The target was an EAL domain-containing protein from Actinomycetes, possibly one domain of it: MTVTTDRATGVADDPRDLVSPETFDKITDFLVTRHRVTRRYAERVFAQTLVFLKAVADNPDIRIVPDISVDPGWHAFIEHTIEYAEFCDPVAGRFLHHVPIMIEDIGSGAVMARTIPALHATGYQVDMEFWETGESCCPPQPCF

The starting binder was an antibody Fv: VH: QVQLQESGPGLVKPSETLSLTCTVSGFSISSYAWHWVRQAPGKGLEWLGVIRKYEGPSYNTPFTSRLTISVDTSKNQFSLKLSSVTAADTAVYYCARSKKRAFDHWGQGTLVTVSS VL: EIVLTQSPDFQSVTPKEKVTITCRASQSVDLALHWYQQKPDQSPKLLIKHIALLESGIPSRFSGSGSGTDFTLTINSLEAEDAATYYCQQGYYFASTFGQGTKLEIK

The predicted pose of the binder on its target:
Amino acid sequence: MTVTTDRATGVADDPRDLVSPETFDKITDFLVTRHRVTRRYAERVFAQTLVFLKAVADNPDIRIVPDISVDPGWHAFIEHTIEYAEFCDPVAGRFLHHVPIMIEDIGSGAVMARTIPALHATGYQVDMEFWETGESCCPPQPCF
Amino acid sequence: QVQLQESGPGLVKPSETLSLTCTVSGFSISSYAWHWVRQAPGKGLEWLGVIRKYEGPSYNTPFTSRLTISVDTSKNQFSLKLSSVTAADTAVYYCARSKKRAFDHWGQGTLVTVSS
Amino acid sequence: EIVLTQSPDFQSVTPKEKVTITCRASQSVDLALHWYQQKPDQSPKLLIKHIALLESGIPSRFSGSGSGTDFTLTINSLEAEDAATYYCQQGYYFASTFGQGTKLEIK
């Protein structure tokens, strides 16, 4: 029997599997305290942070940026330098430096047009509520 | 287009429960965040609370003991119940959607008066 | 709690003039500062999101600027229809707060 990935069955992988349960809980707890969000919302933010960082790792030659709703997860992770380095080594083979969001990144949609395909290419679950650009979104499909 | 419409009684007696419903059309209430905001006559905007379908509600601190926000996805509605009302709860009540923490859609508002 | 303090509370202005309204936050709100217009007997309307991004359908005479704790809404050439109350709002938390409002009237 050939063991197949969730990708082979059409099911995207769970981004929480990119770190240990201990790391996931630690960053999530930090987000709850720092940003005054519910635990479940913080888990969604950090899960999408992990998808984004995997996309950064897979695409060293392009500039992609997190959505403003996701960026807090990246800041929280970097502040936990030991856990962040332990993530970066196997996933990217290099330290993944934070790239600041510019206001024009939020509004124009141009950088999101690069970022969203890179997220899907990781094979991890992408929660489009966090990556939506502009006004019109036609669930369940992405809108561009 | 996303449209929000508040409904409920315009007059509530002191000590009773104020109950309002927001009906959402043009978008599924299962995504994004759905808020109640009020405005006392001649006053500014006061945030009351939020609900997200899968994360549940959160309330402004002064209202945690009196306020309940709930969602009914089958009707695409979310609701507010504020118990033990006084004249200080007289206000225009708005429902609103937030997207990336900005309130991009608002209901028309409904005046609720608390009076004997 | 993040407190937003607007200035001025009230301003009476001549048409075609430039109007500046300020909002100061008690702590940094990062990019999560938004502006609303509320005309008499109407719901608030989102004008500007994330400091400087005009919402769709908002005239270009409106602009926003600032960073961190200090923010400005500018109406470059005031029109009569701009008579309204203007609010800033922080979206740093879901538990939003609003400025106390700035009422603009036309002379």

The site mixed charged and hydrophobic surfaces. VH faced basic R44 and acidic D67, E129 and E132, while VL covered I68, I103, I106 and the stretch from H35 to V37. Binder residues carry a VH or VL label, unlabelled residues are the target's, and numbering runs sequentially along each chain.

Nothing was assayed: all structures and effects on binding are a model's predictions. Each mutant was compared with its parent, the best design up to that point.

VL F94N was predicted to bind worse and was dropped. In CDR-L3, phenylalanine had rested on V37 and Y41. Asparagine kept V37 and hydrogen-bonded to the backbone of H35 and R36, but these bonds apparently did not repay the lost aromatic contact with Y41 in this parent.

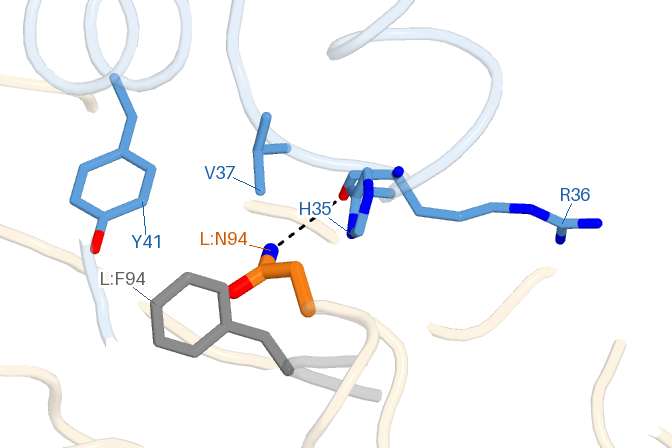
VL F94N, with the old side chain in gray, the new in orange, and target H35, R36, V37 and Y41 in blue. Dashes in these pictures mark polar contacts in a single prediction; the text counts only contacts that most of the models share.

VL Y93S was a far poorer predicted binder. This CDR-L3 tyrosine had lain against H35 and R36, a surface serine is probably too small to cover. The mutant could not be placed reliably, so its contacts were unknown.

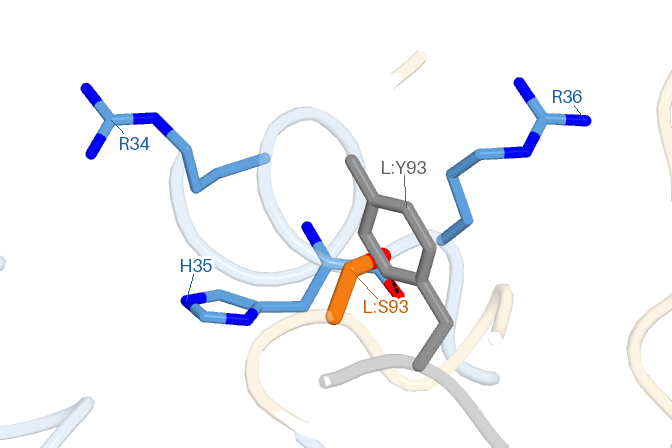
VL Y93S beside R34, H35 and R36.

With VH E55D/R101H, the modelled interface improved, and the mutant became the parent. The shorter acid in CDR-H2 kept the R44 salt bridge and added a backbone hydrogen bond with T38. In CDR-H3, histidine settled against Y41, which arginine had only grazed. Either mutation could have been responsible. Meanwhile, VH R52 lost its salt bridge to E129, and VL F94 left Y41 and bonded to the H35 backbone.

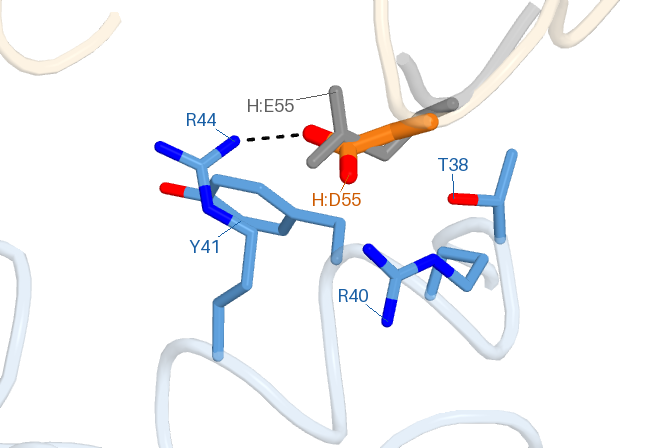
VH E55D with T38, R40, Y41 and R44.

VH F27Y was predicted to be tolerated, without benefit, so the parent stayed. Neither ring at this CDR-H1 position touched the target consistently, which presumably left the added hydroxyl without a target partner.

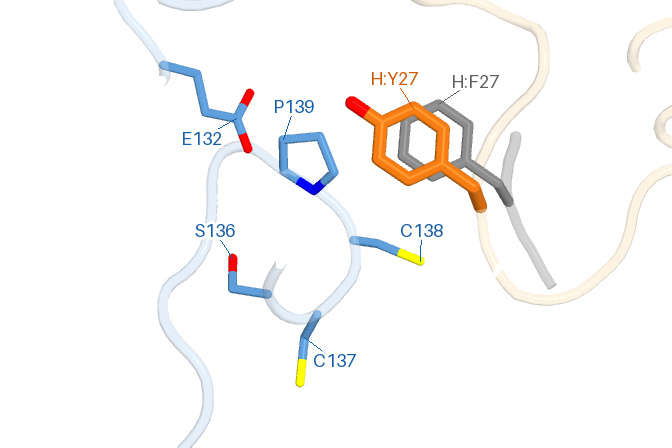
VH F27Y, shown with E132 and S136 to P139.

VH F27A with VL A52Y was predicted to be severely damaging. VH A27 made no stable target contact, and the CDR-L2 tyrosine met I103 as alanine had. However, VL I51 and VL L53 both lost I103, and VH Y32 lost its backbone hydrogen bond with E129. The larger residue may have crowded CDR-L2, or the smaller one loosened CDR-H1.

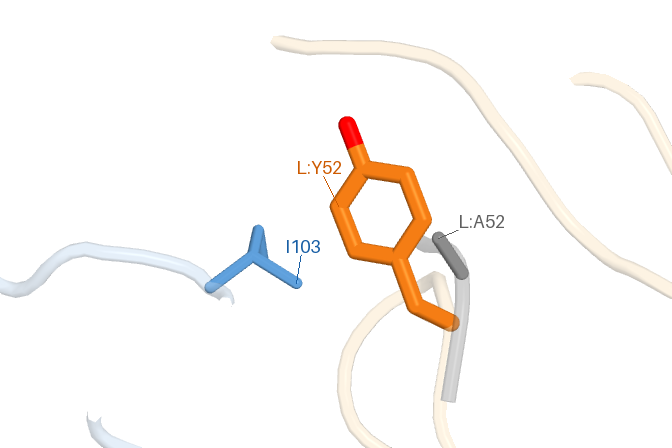
VL A52Y next to I103.

VH D55E with VL A32L made the modelled interface deteriorate sharply. Glutamate retained the R44 salt bridge but gave up packing against R44 and the bond with T38. The CDR-L1 leucine merely brushed I68, where alanine had made no lasting contact, and VL L53 lost I103. The shorter acid may have fitted better, though the added leucine could also have been at fault.

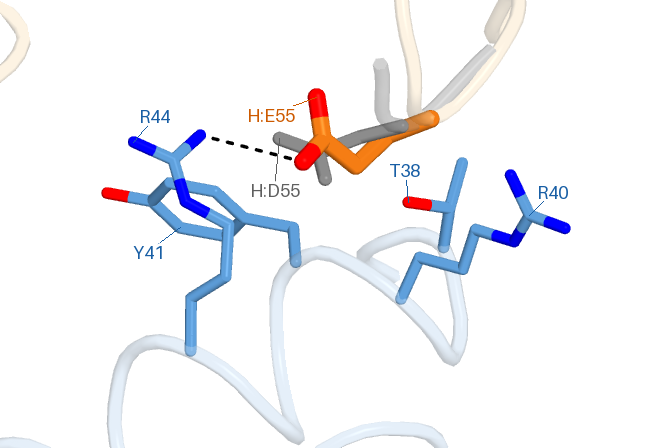
VH D55E among T38, R40, Y41 and R44.

VL Y92H was a poorer predicted binder. Histidine preserved this CDR-L3 position's backbone hydrogen bond with H35 but no longer packed against that residue, suggesting that the larger ring itself contributed.

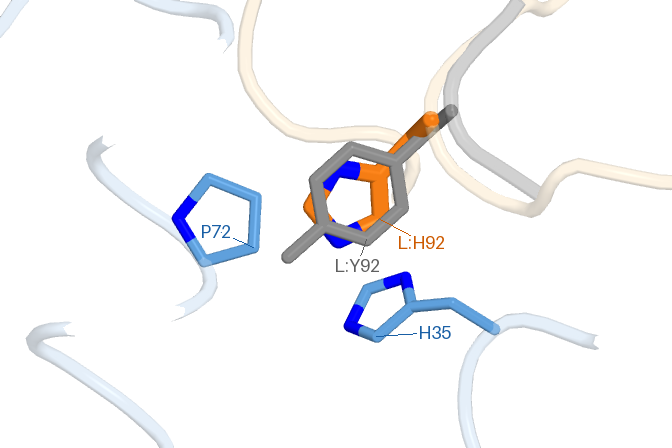
VL Y92H with H35 and P72.

VL H50W/Y93W left predicted binding about level and was not kept. In CDR-L2, tryptophan covered I68 and I106 just as histidine had. VL W93 held H35 but lost the parent's contact with R34, and VL F94 lost its hold on H35 and R36. VL Y92 gained P72, perhaps offsetting those losses.

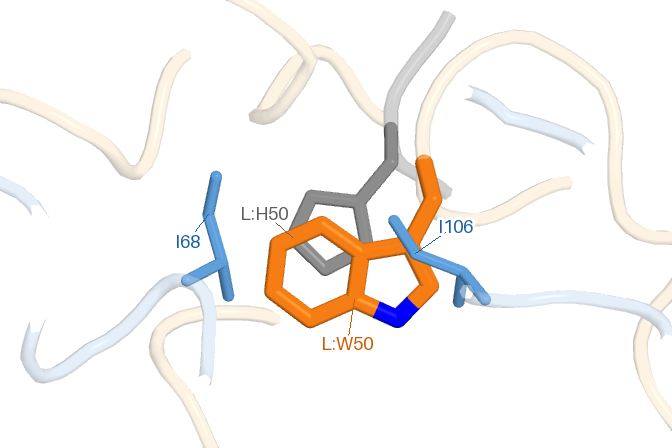
VL H50W beside I68 and I106.

VL F94N, tried on the current parent, was predicted to bind better and was carried forward. Asparagine kept the main-chain bond with H35 and the packing on R36, adding a hydrogen bond to the R36 backbone and contact with V37. This time phenylalanine had already left Y41, so replacing it probably cost less. A mutation's value can depend on its background.

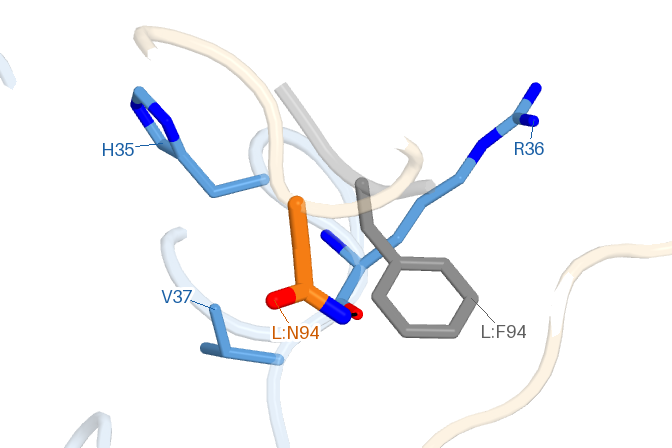
VL F94N with H35, R36 and V37.

VH R52I with VL L53M was predicted to bind much worse. Isoleucine in CDR-H2 still touched Y41, but methionine in CDR-L2 kept only I106, where leucine had also reached I103 and G107. VL I51 lost I103 too, and VL Y92 lost its bond with H35. Thinner hydrophobic coverage was a plausible cause, although removing the arginine could not be excluded.

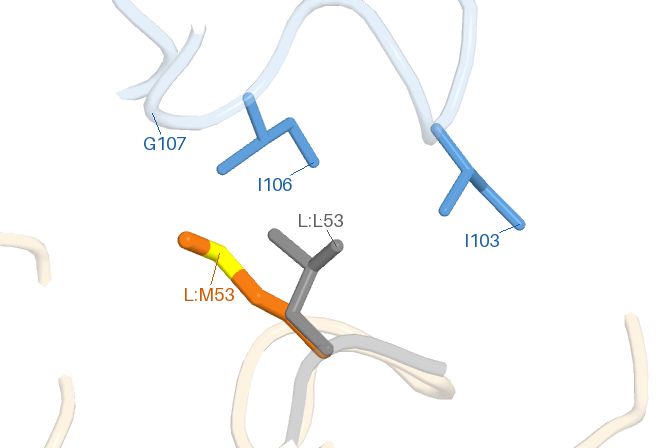
VL L53M near I103, I106 and G107.

VH Y32L with VL A95P was predicted to be advantageous and became the parent. Leucine in CDR-H1 gave up tyrosine's hydrogen bonds with E129 and E132 and scarcely reached E129. Proline in CDR-L3 lay against R36, whereas alanine had made no regular contact. VL Y92 gained P72, while VL N94 lost V37. Proline restricts the backbone and may have steadied the loop, but neither mutation was tested alone.

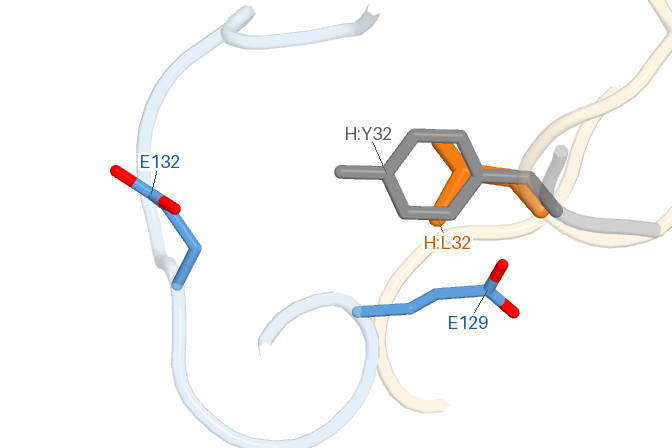
VH Y32L with E129 and E132.

With VL Y93N/P95Y, the modelled interface deteriorated greatly. Asparagine kept H35 but lost R34. Tyrosine took over proline's contact with R36, yet VL N94 stopped packing there and VL Y92 left P72. Removing both the VL Y93 ring and the proline may have disturbed the loop's shape.

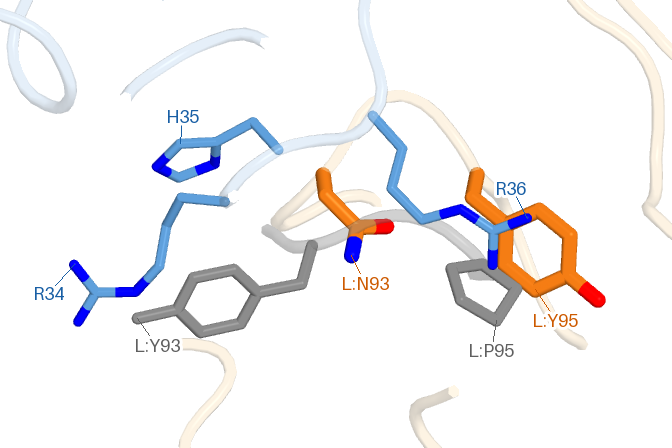
VL Y93N/P95Y alongside R34, H35 and R36.

VH L32I with VL L53V made little predicted difference, and the parent was retained. Isoleucine restored packing and a backbone hydrogen bond with E129, while the shorter valine held I106 but lost I103 and G107. These changes may have cancelled, or each may have mattered little.

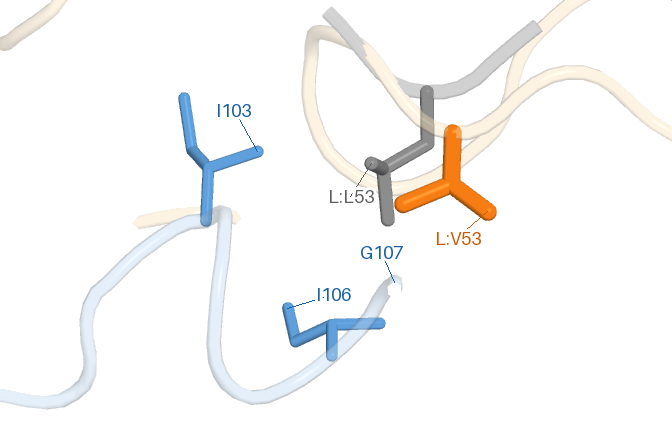
VL L53V with I103, I106 and G107.

VH K100G with VL Y92T was a much poorer predicted binder. The CDR-H3 lysine had paired with D67, lain along I68 and bonded to the F130 backbone, while the tyrosine had engaged H35 and P72. No dependable complex emerged for the mutant. Losing a salt bridge and an aromatic contact together probably removed too much, but their shares could not be separated.

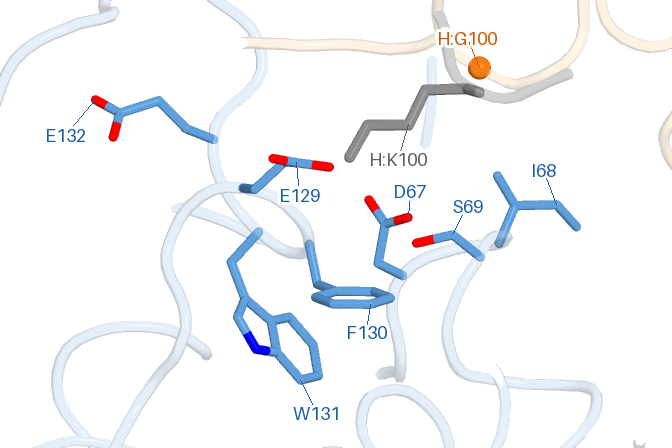
VH K100G, superimposed on the parent's pose, with D67 to S69 and E129 to E132.

VL L53V alone was predicted to be tolerated, with no gain, and was not adopted. Valine kept I106 and G107 but lost I103; at I68, VL H50 gained a contact and VH K100 lost one. Reaching I103 from this position thus seemed dispensable, so that loss alone was unlikely to explain the earlier methionine-containing mutant.

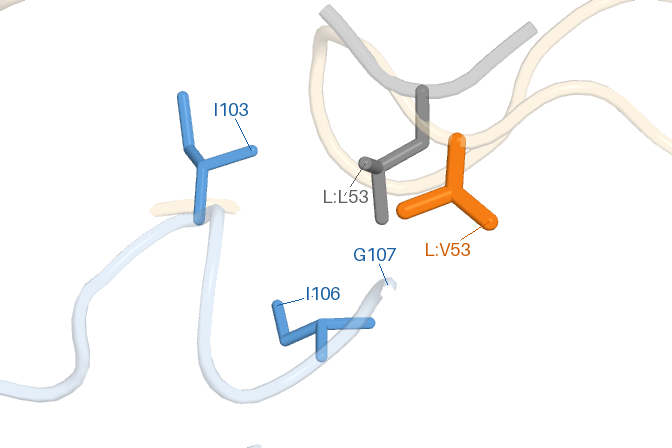
VL L53V beside I103, I106 and G107.

VH S58V left predicted binding essentially unchanged, and the parent stood. Serine in CDR-H2 had only skimmed R36, V37 and T38, whereas valine packed against V37. The contacts did not explain why this hydrophobic pairing brought no benefit.

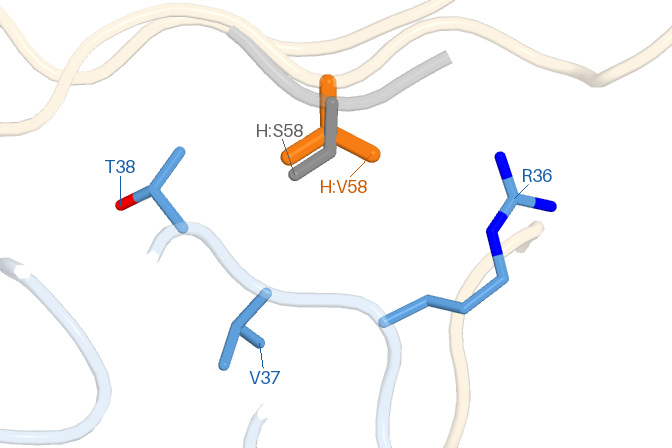
VH S58V near R36, V37 and T38.

VH D55N with VL L31I was predicted to be strongly damaging. Asparagine kept the bond with T38 but replaced the R44 salt bridge with a hydrogen bond. In CDR-L1, isoleucine retained I68 and I106 but missed I101, which leucine had reached. Lost charge pairing and altered branching were both credible causes.

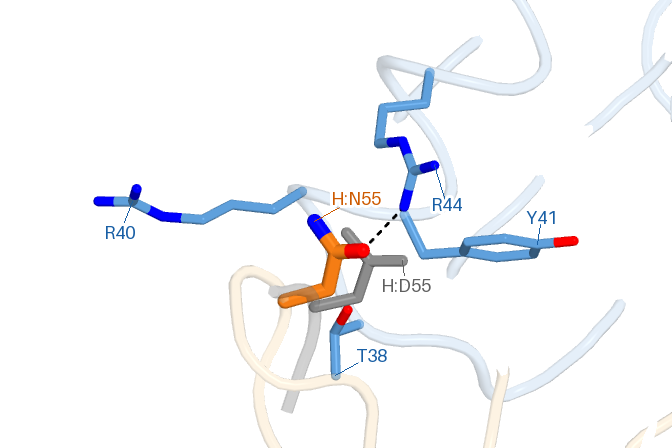
VH D55N with T38, R40, Y41 and R44.

The best design overall carried VH Y32L/E55D/R101H and VL F94N/A95P. Its interface was modelled with confidence, and it was predicted to bind far better than the starting Fv.

Its sequence was: VH: QVQLQESGPGLVKPSETLSLTCTVSGFSISSLAWHWVRQAPGKGLEWLGVIRKYDGPSYNTPFTSRLTISVDTSKNQFSLKLSSVTAADTAVYYCARSKKHAFDHWGQGTLVTVSS VL: EIVLTQSPDFQSVTPKEKVTITCRASQSVDLALHWYQQKPDQSPKLLIKHIALLESGIPSRFSGSGSGTDFTLTINSLEAEDAATYYCQQGYYNPSTFGQGTKLEIK

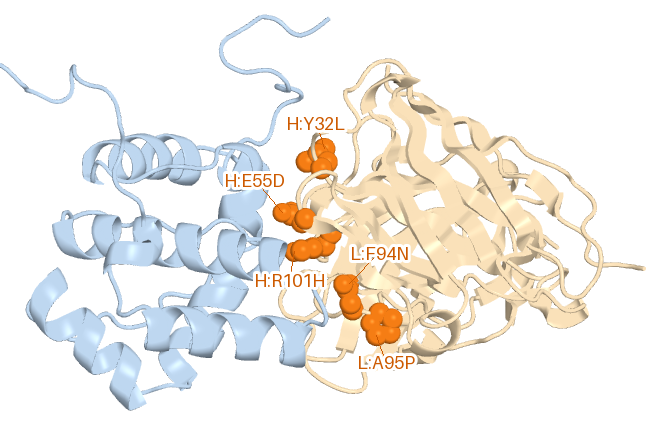
The whole final complex, with the target in pale blue, the binder in pale orange, and side chains that differ from the start as orange spheres.

Against this target, the predictions favored complementary charges on VH: a short acid at VH 55 for R44 and T38, and lysine at VH 100 for D67, accompanied by histidine at VH 101. On VL, they favored aliphatic cover for I68, I101, I103 and I106, with leucine at VL 31, a small residue at VL 52, and leucine or valine at VL 53. Most of these preferences were inferred from paired mutations.

The most direct evidence concerned CDR-L3, along R34 to R36. There the predictions favored large aromatic rings at VL 92 and VL 93 and, once VH E55D/R101H was present, asparagine at VL 94 to bond with the target backbone. Proline at VL 95 belonged to a favorable pair. The predictions argued against shrinking those two rings and, less certainly, against removing either VH salt bridge or crowding the surface around I103.